# Shaping a minibinder against a Prevotellaceae DUF7336 domain

The surface to be covered on this DUF7336 domain-containing protein from Prevotellaceae is a stretch of strands and adjoining loops, where acidic side chains mingle with aromatic and small polar ones. A 94-residue minibinder lays its own strands across it. All structures and changes in binding described here are computed, not measured.

Target sequence: MKKQKVFVLVQHGNDNQDYSSVDVAGVFHAKTAAKERIEEKKAEILGFYKEEYPDCYEVTEDEEEASWCCSCKSSPMFDELVLTEKEVE

Starting binder: MNVKELEEALRDILEELKKIGLKKSILQQFKTKKVKVFAYYDNGYLQLFIREKEGIGLYYLLINKNGDVIKAKTDEGVELPVKSKVPKEILKAQ

Structure prediction before any mutation:
Amino acid sequence: MKKQKVFVLVQHGNDNQDYSSVDVAGVFHAKTAAKERIEEKKAEILGFYKEEYPDCYEVTEDEEEASWCCSCKSSPMFDELVLTEKEVE
Amino acid sequence: MNVKELEEALRDILEELKKIGLKKSILQQFKTKKVKVFAYYDNGYLQLFIREKEGIGLYYLLINKNGDVIKAKTDEGVELPVKSKVPKEILKAQ
């Protein structure tokens, strides 16, 4: 059998109650399948930051690392979405 | 990462902080060869949130104003005995 590839969407953040957290937001067989979930999570995270931290939030993206992050520059608050590829054995 | 690999990553992180300059009360983001880092220095404590670029390993380090790593753990709470010390010249933030 040939090895299969999957794409894992990970949310890494700090919410001031726990100083580090991770959540697997989805596992997909193709990047295109992950796109809808990624956009849903982006909107959810950005909505939270716009409501709670309207004066300090910022969004950064890294296309090479396939990551997107919303953070508050005046605090240790951040939420990062990372799409990573793994081979299924 | 094991403790040895984390200490090597910390050395790279400190070199990058020296280049970019540590800022007070501002969350800084940067990358090294093997990790993505979020750094926040406030009230005499430096927090480092470290993510492996390849993999899902996550690490949290807390450093006091003397440069001692007083907490080092994984996201699952496993303590890591990091022995490295942060040079005080890096902790002189603007």

Every swap is made in the binder, and each mutant is compared with the current lead, initially this starting sequence.

## Facing the target's acidic side chains

R51Y/Y60K is predicted to weaken binding greatly. In the lead, Arg51 on the binder's third strand forms a salt bridge with target Glu80 and rests against Val82, while Tyr60 on the fourth lies against target Tyr19. The mutant cannot be placed reliably, and either the lost charge pair or the lost ring could be responsible.

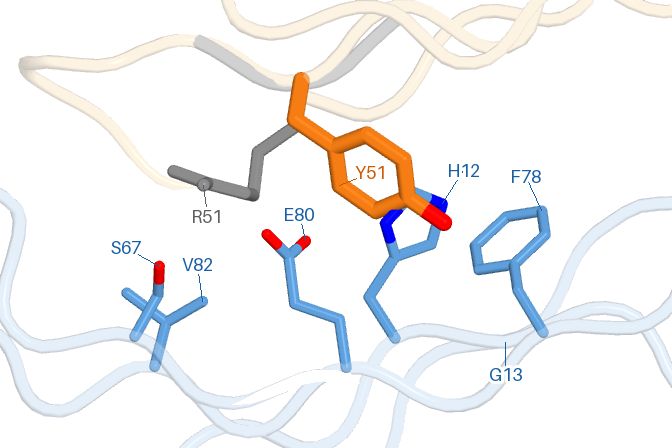
R51Y overlaid on the earlier pose near target His12, Glu80 and Val82, with the old side chain gray, the new one orange and the target blue. Throughout, dashed lines are the polar contacts of just the one model drawn; the text follows the consensus of the predictions, so the two can differ.

K31Q, on the first strand, is predicted to be neutral. A hydrogen bond to target Asp62 replaces the salt bridge and seems an adequate substitute, although binder Phe38 also slips off target His12.

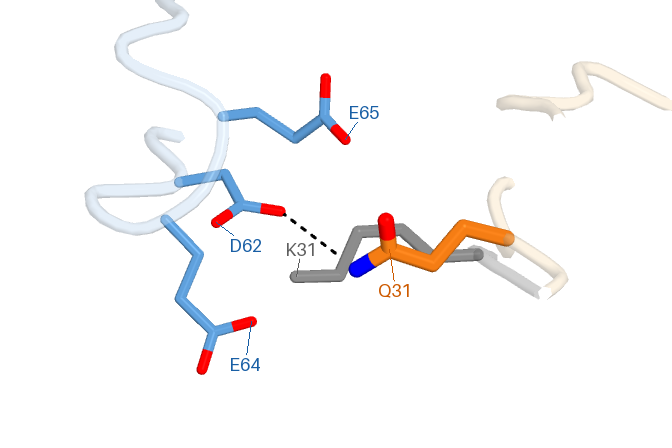
K31Q beside target Asp62, Glu64 and Glu65.

R51T is predicted to be very harmful, and no dependable pose emerges. Threonine is short and uncharged, so it presumably cannot replace arginine's hold on target Glu80 and Val82. This single swap shows the importance of Arg51.

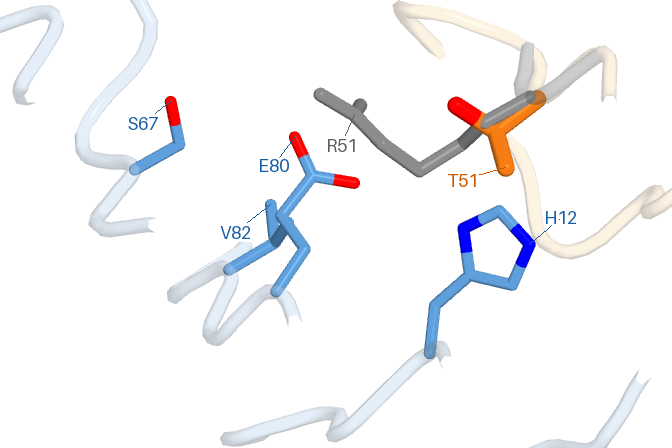
R51T overlaid on the earlier pose near target His12, Glu80 and Val82.

## Along the target's loops

For L27E/Y40I, the prediction is much weaker binding. The binder's loop residue Leu27 normally makes a backbone hydrogen bond with target Lys73 and nestles against it, Pro76 and Phe78. Tyr40, on the second strand, covers target Ser74, Ser75 and Pro76. Adding charge and removing a ring could both disturb this patch, but the mutant's placement is too uncertain to tell.

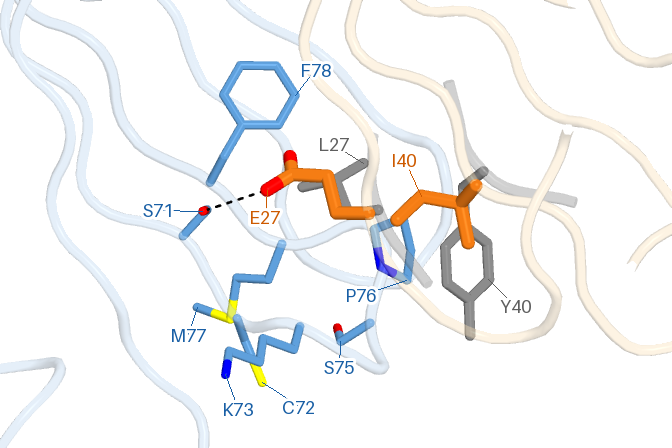
L27E/Y40I with target Lys73, Ser75, Pro76 and Phe78.

S25A/D75E is predicted to be harmless. Both positions lie in peripheral binder loops: residue 25 grazes target Lys73 and Ser74 before and after, and the longer Glu75 merely brushes target Ser21 as well as Ser20 and Val22. Binder Arg51 gains contact with target His12, to no evident advantage.

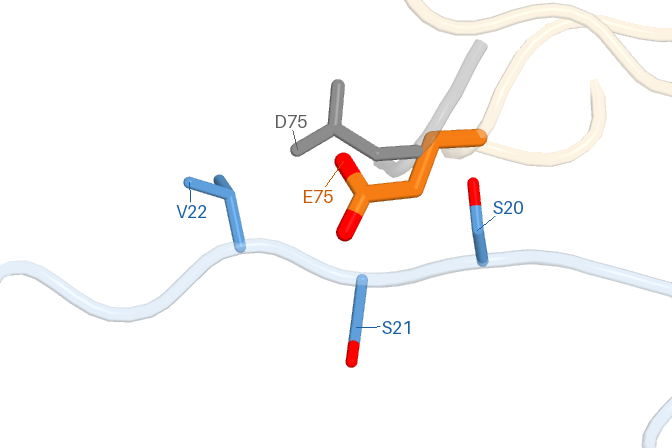
D75E near target Ser20, Ser21 and Val22.

Y40F/L58A is predicted to strengthen binding. Phe40 gives up tyrosine's hydrogen bond to the backbone of target Ser74 but still covers Ser74 through Pro76. On the fourth strand, Ala58 touches target Ser20 and Val22, where leucine touched His12 and Val22.

Nearby, binder Tyr59 gains a backbone hydrogen bond to target Ser20, binder Lys73 bonds to the backbone of target Asp18, and binder Arg51 meets target His12. The smaller side chain may let the strand settle closer, though neither swap can be credited alone. This mutant becomes the current lead.

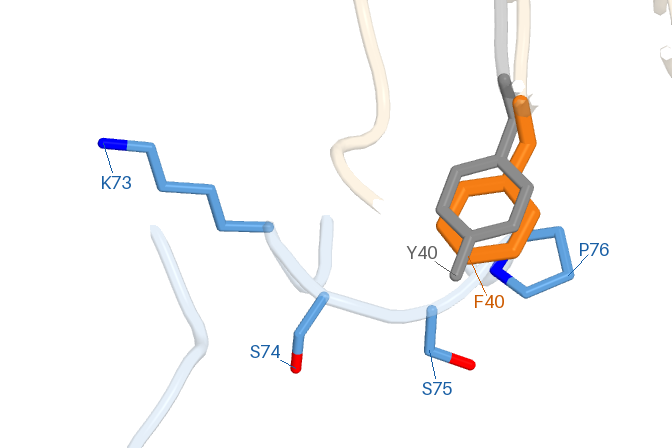
Y40F beside target Ser74, Ser75 and Pro76.

## Across the binder's sheet

I50Y is predicted to be strongly deleterious, leaving no trustworthy pose. Ile50, on the third strand, only skims target His12 and Ser20, so its contacts do not explain the result. Since strand side chains alternate faces and both neighbours face the target, tyrosine may crowd the binder's own core.

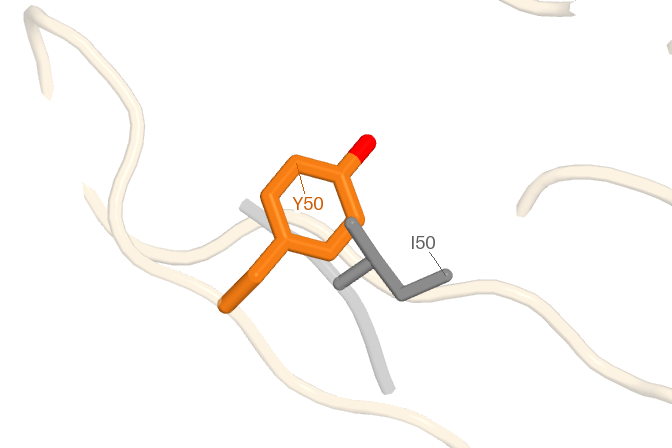
I50Y overlaid on the earlier pose, with no target residue near enough to draw.

A58Q is predicted to weaken binding. Glutamine keeps contact with target Val22 and adds a hydrogen bond to His12, but leaves Ser20. Binder Phe49 also loses target Ser20, and binder Tyr60 and Lys73 lose their hydrogen bonds to target Asp18. A longer side chain here may prop the surfaces apart, costing more than its new bond provides.

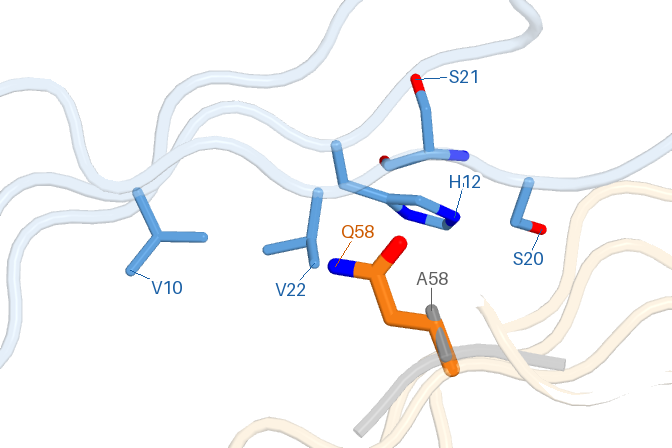
A58Q among target His12, Ser20 and Val22.

F38I is predicted to leave binding essentially unchanged. The second-strand phenylalanine spans target His12, Cys69, Phe78 and Glu80, whereas isoleucine retains only Phe78. Binder Ala58 loses its packing too, but binder Leu27 shifts from target Phe78 to Ser71 and Pro76, and binder Arg51 pairs with target Glu65, perhaps compensating.

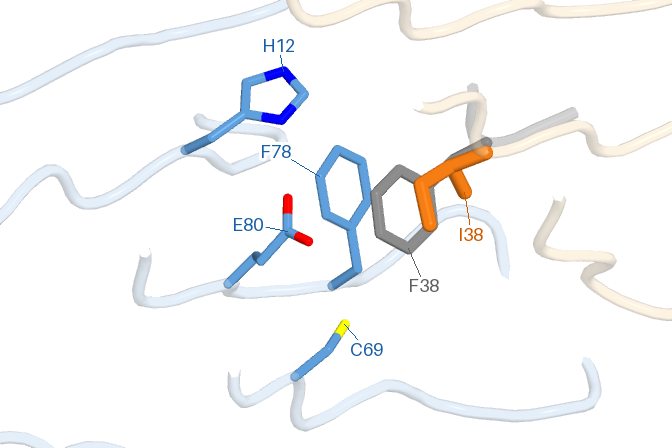
F38I with target His12, Cys69, Phe78 and Glu80.

## Around the binder's first two strands

K31R is predicted to be neutral. In the current lead, Lys31 forms salt bridges with both target Asp62 and Glu65, and arginine reproduces them with the same positive charge.

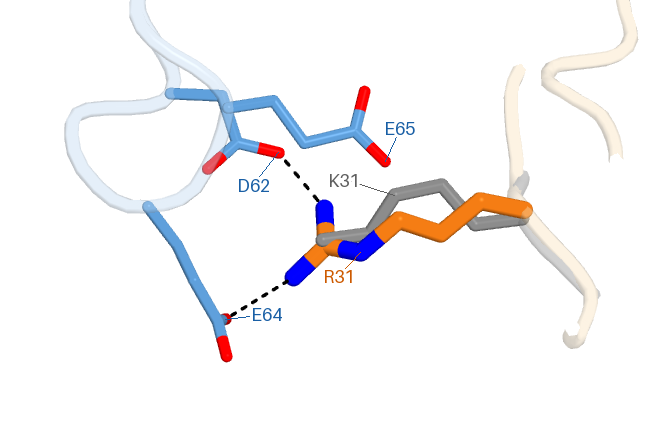
K31R facing target Asp62, Glu64 and Glu65.

L27Y/K73L is predicted to weaken binding sharply. Tyr27 lies against target Ser71 and Lys73, without leucine's backbone hydrogen bond or its contact with target Phe78. On the binder's fifth strand, Leu73 hardly reaches target Asp18, whose backbone the lysine bonded. Either loss could matter.

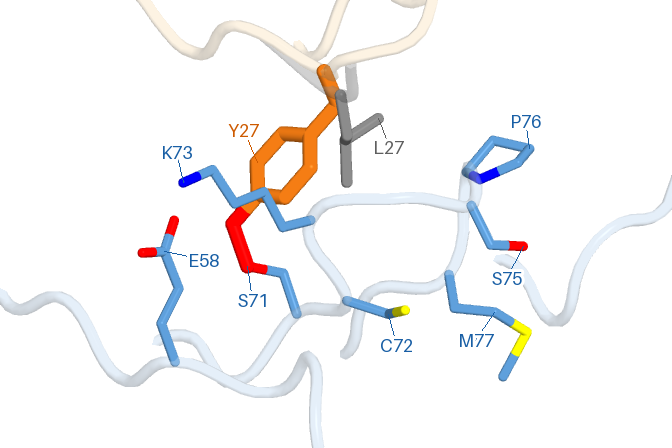
L27Y near target Ser71, Lys73 and Pro76.

A large loss of binding is predicted for L27Y/K36D, which has no reliable pose. Besides enlarging residue 27, it replaces the second-strand lysine that pairs with target Glu80. Aspartate would be expected to repel that glutamate, though its share of the loss is unknown.

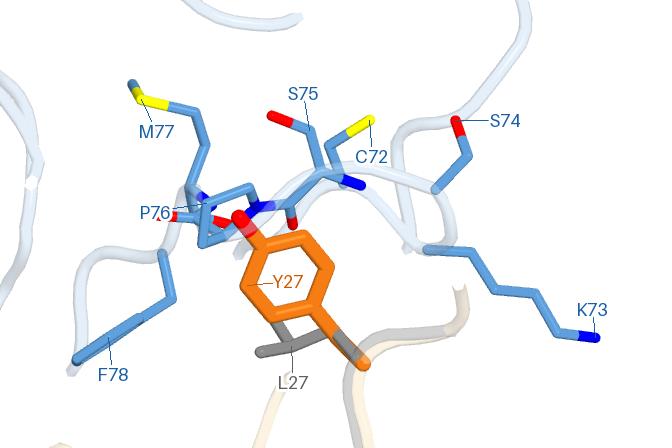
L27Y overlaid on the earlier pose beside target Lys73, Pro76 and Phe78.

L27Y/Q47N is predicted to be very harmful. Here Tyr27 keeps the backbone bond to target Lys73, lies along Ser75 through Phe78 and bonds to the backbone of Met77. On the third strand, Asn47 loses glutamine's faint contact with target Asp18 and Pro76. Binder Tyr59 and Tyr60 lose hydrogen bonds to target Ser20 and Asp18, respectively, so a local gain may come at a distant cost. Tyr27 is the common suspect in these mutants, but is never tested alone.

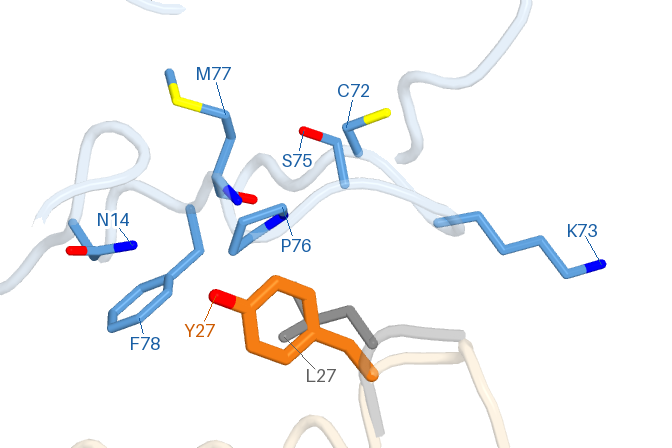
L27Y with target Lys73, Pro76, Met77 and Phe78.

F40E is predicted to be deleterious. Glutamate touches only target Pro76, leaving Ser74 and Ser75 uncovered, and new contact between binder Leu27 and that proline does not make up for it. The loop appears to suit a broad ring better than a flexible, charged side chain.

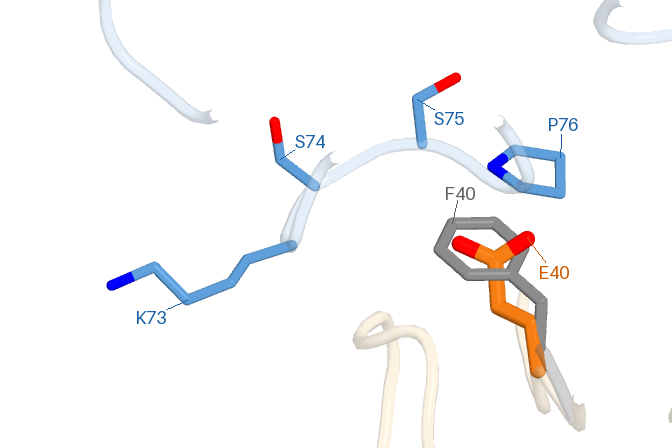
F40E beside target Ser74, Ser75 and Pro76.

## Beside target Asp18 and Ser20

Q47E/K71A is predicted to be harmless. Glu47 brings a like charge near target Asp18, and Ala71, on the fifth strand, gives up lysine's salt bridge to it. Binder Leu27 and Ala58 also shed packing contacts. These changes look unfavorable and do not explain the outcome, though exposed charge pairs often contribute little.

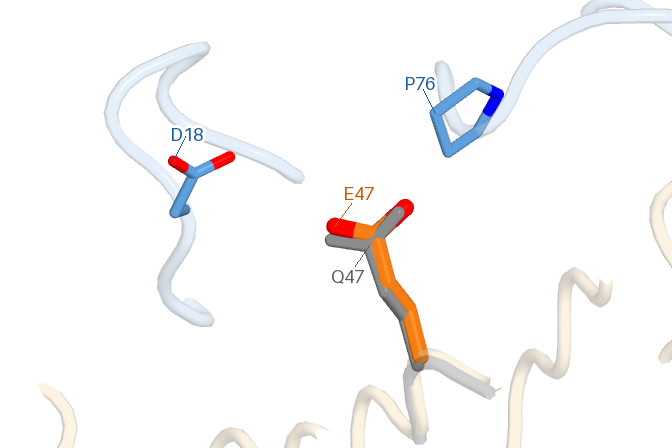
Q47E near target Asp18 and Pro76.

Y59R, on the fourth strand, is predicted to be beneficial. Arginine only grazes target Ser20, where tyrosine made a backbone hydrogen bond. Binder Arg51 gains packing against target Glu80, and binder Lys73 against target Tyr19. Meanwhile, binder Leu27, Phe49 and Lys53 lose contacts with target Phe78, Tyr19 and Glu65, respectively. This exchange offers no clear explanation, although extra positive charge may suit the acidic surface. The swap is kept.

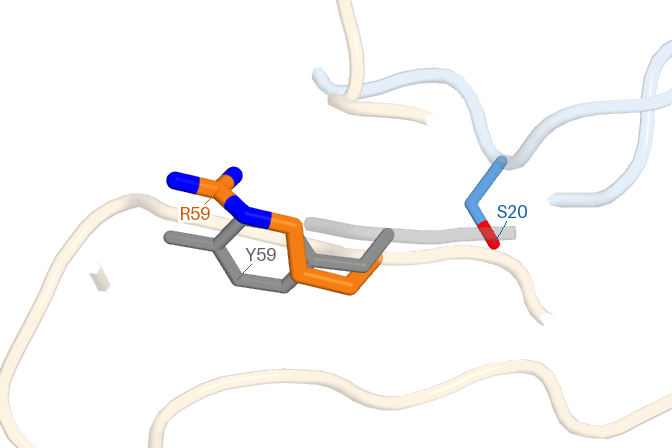
Y59R next to target Ser20.

## The whole interface

The best design overall is Y40F/L58A/Y59R, which has a confidently modelled interface and is predicted to bind far more strongly than the starting binder.

Final binder: MNVKELEEALRDILEELKKIGLKKSILQQFKTKKVKVFAFYDNGYLQLFIREKEGIGARYLLINKNGDVIKAKTDEGVELPVKSKVPKEILKAQ

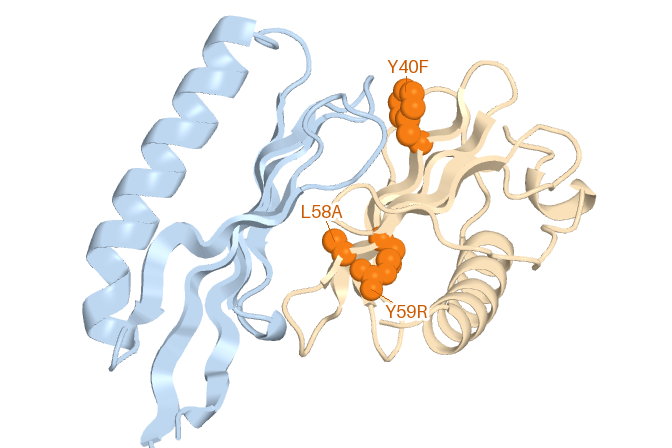
The final complex, with the target pale blue, the binder pale orange and side chains that differ from the start as orange spheres.

The predictions favor a long, positive side chain at binder position 51, against target Glu80 and Val82, and an aromatic ring at 40, over target Ser74 through Pro76. They also favor a small residue at 58 and arginine over tyrosine at 59. Binder Lys36 pairs with target Glu80, and binder Phe49 and Tyr60 supply broad packing, although none is tested alone. Position 31 accepts lysine, arginine or glutamine opposite target Asp62, and 38 tolerates isoleucine as well as phenylalanine.

The modelled outcomes argue against threonine at binder position 51, glutamate at 40, glutamine at 58 and tyrosine at 50. Leucine remains the safer choice at 27, since every mutant replacing it is predicted to bind much more weakly, though each also carries a second swap.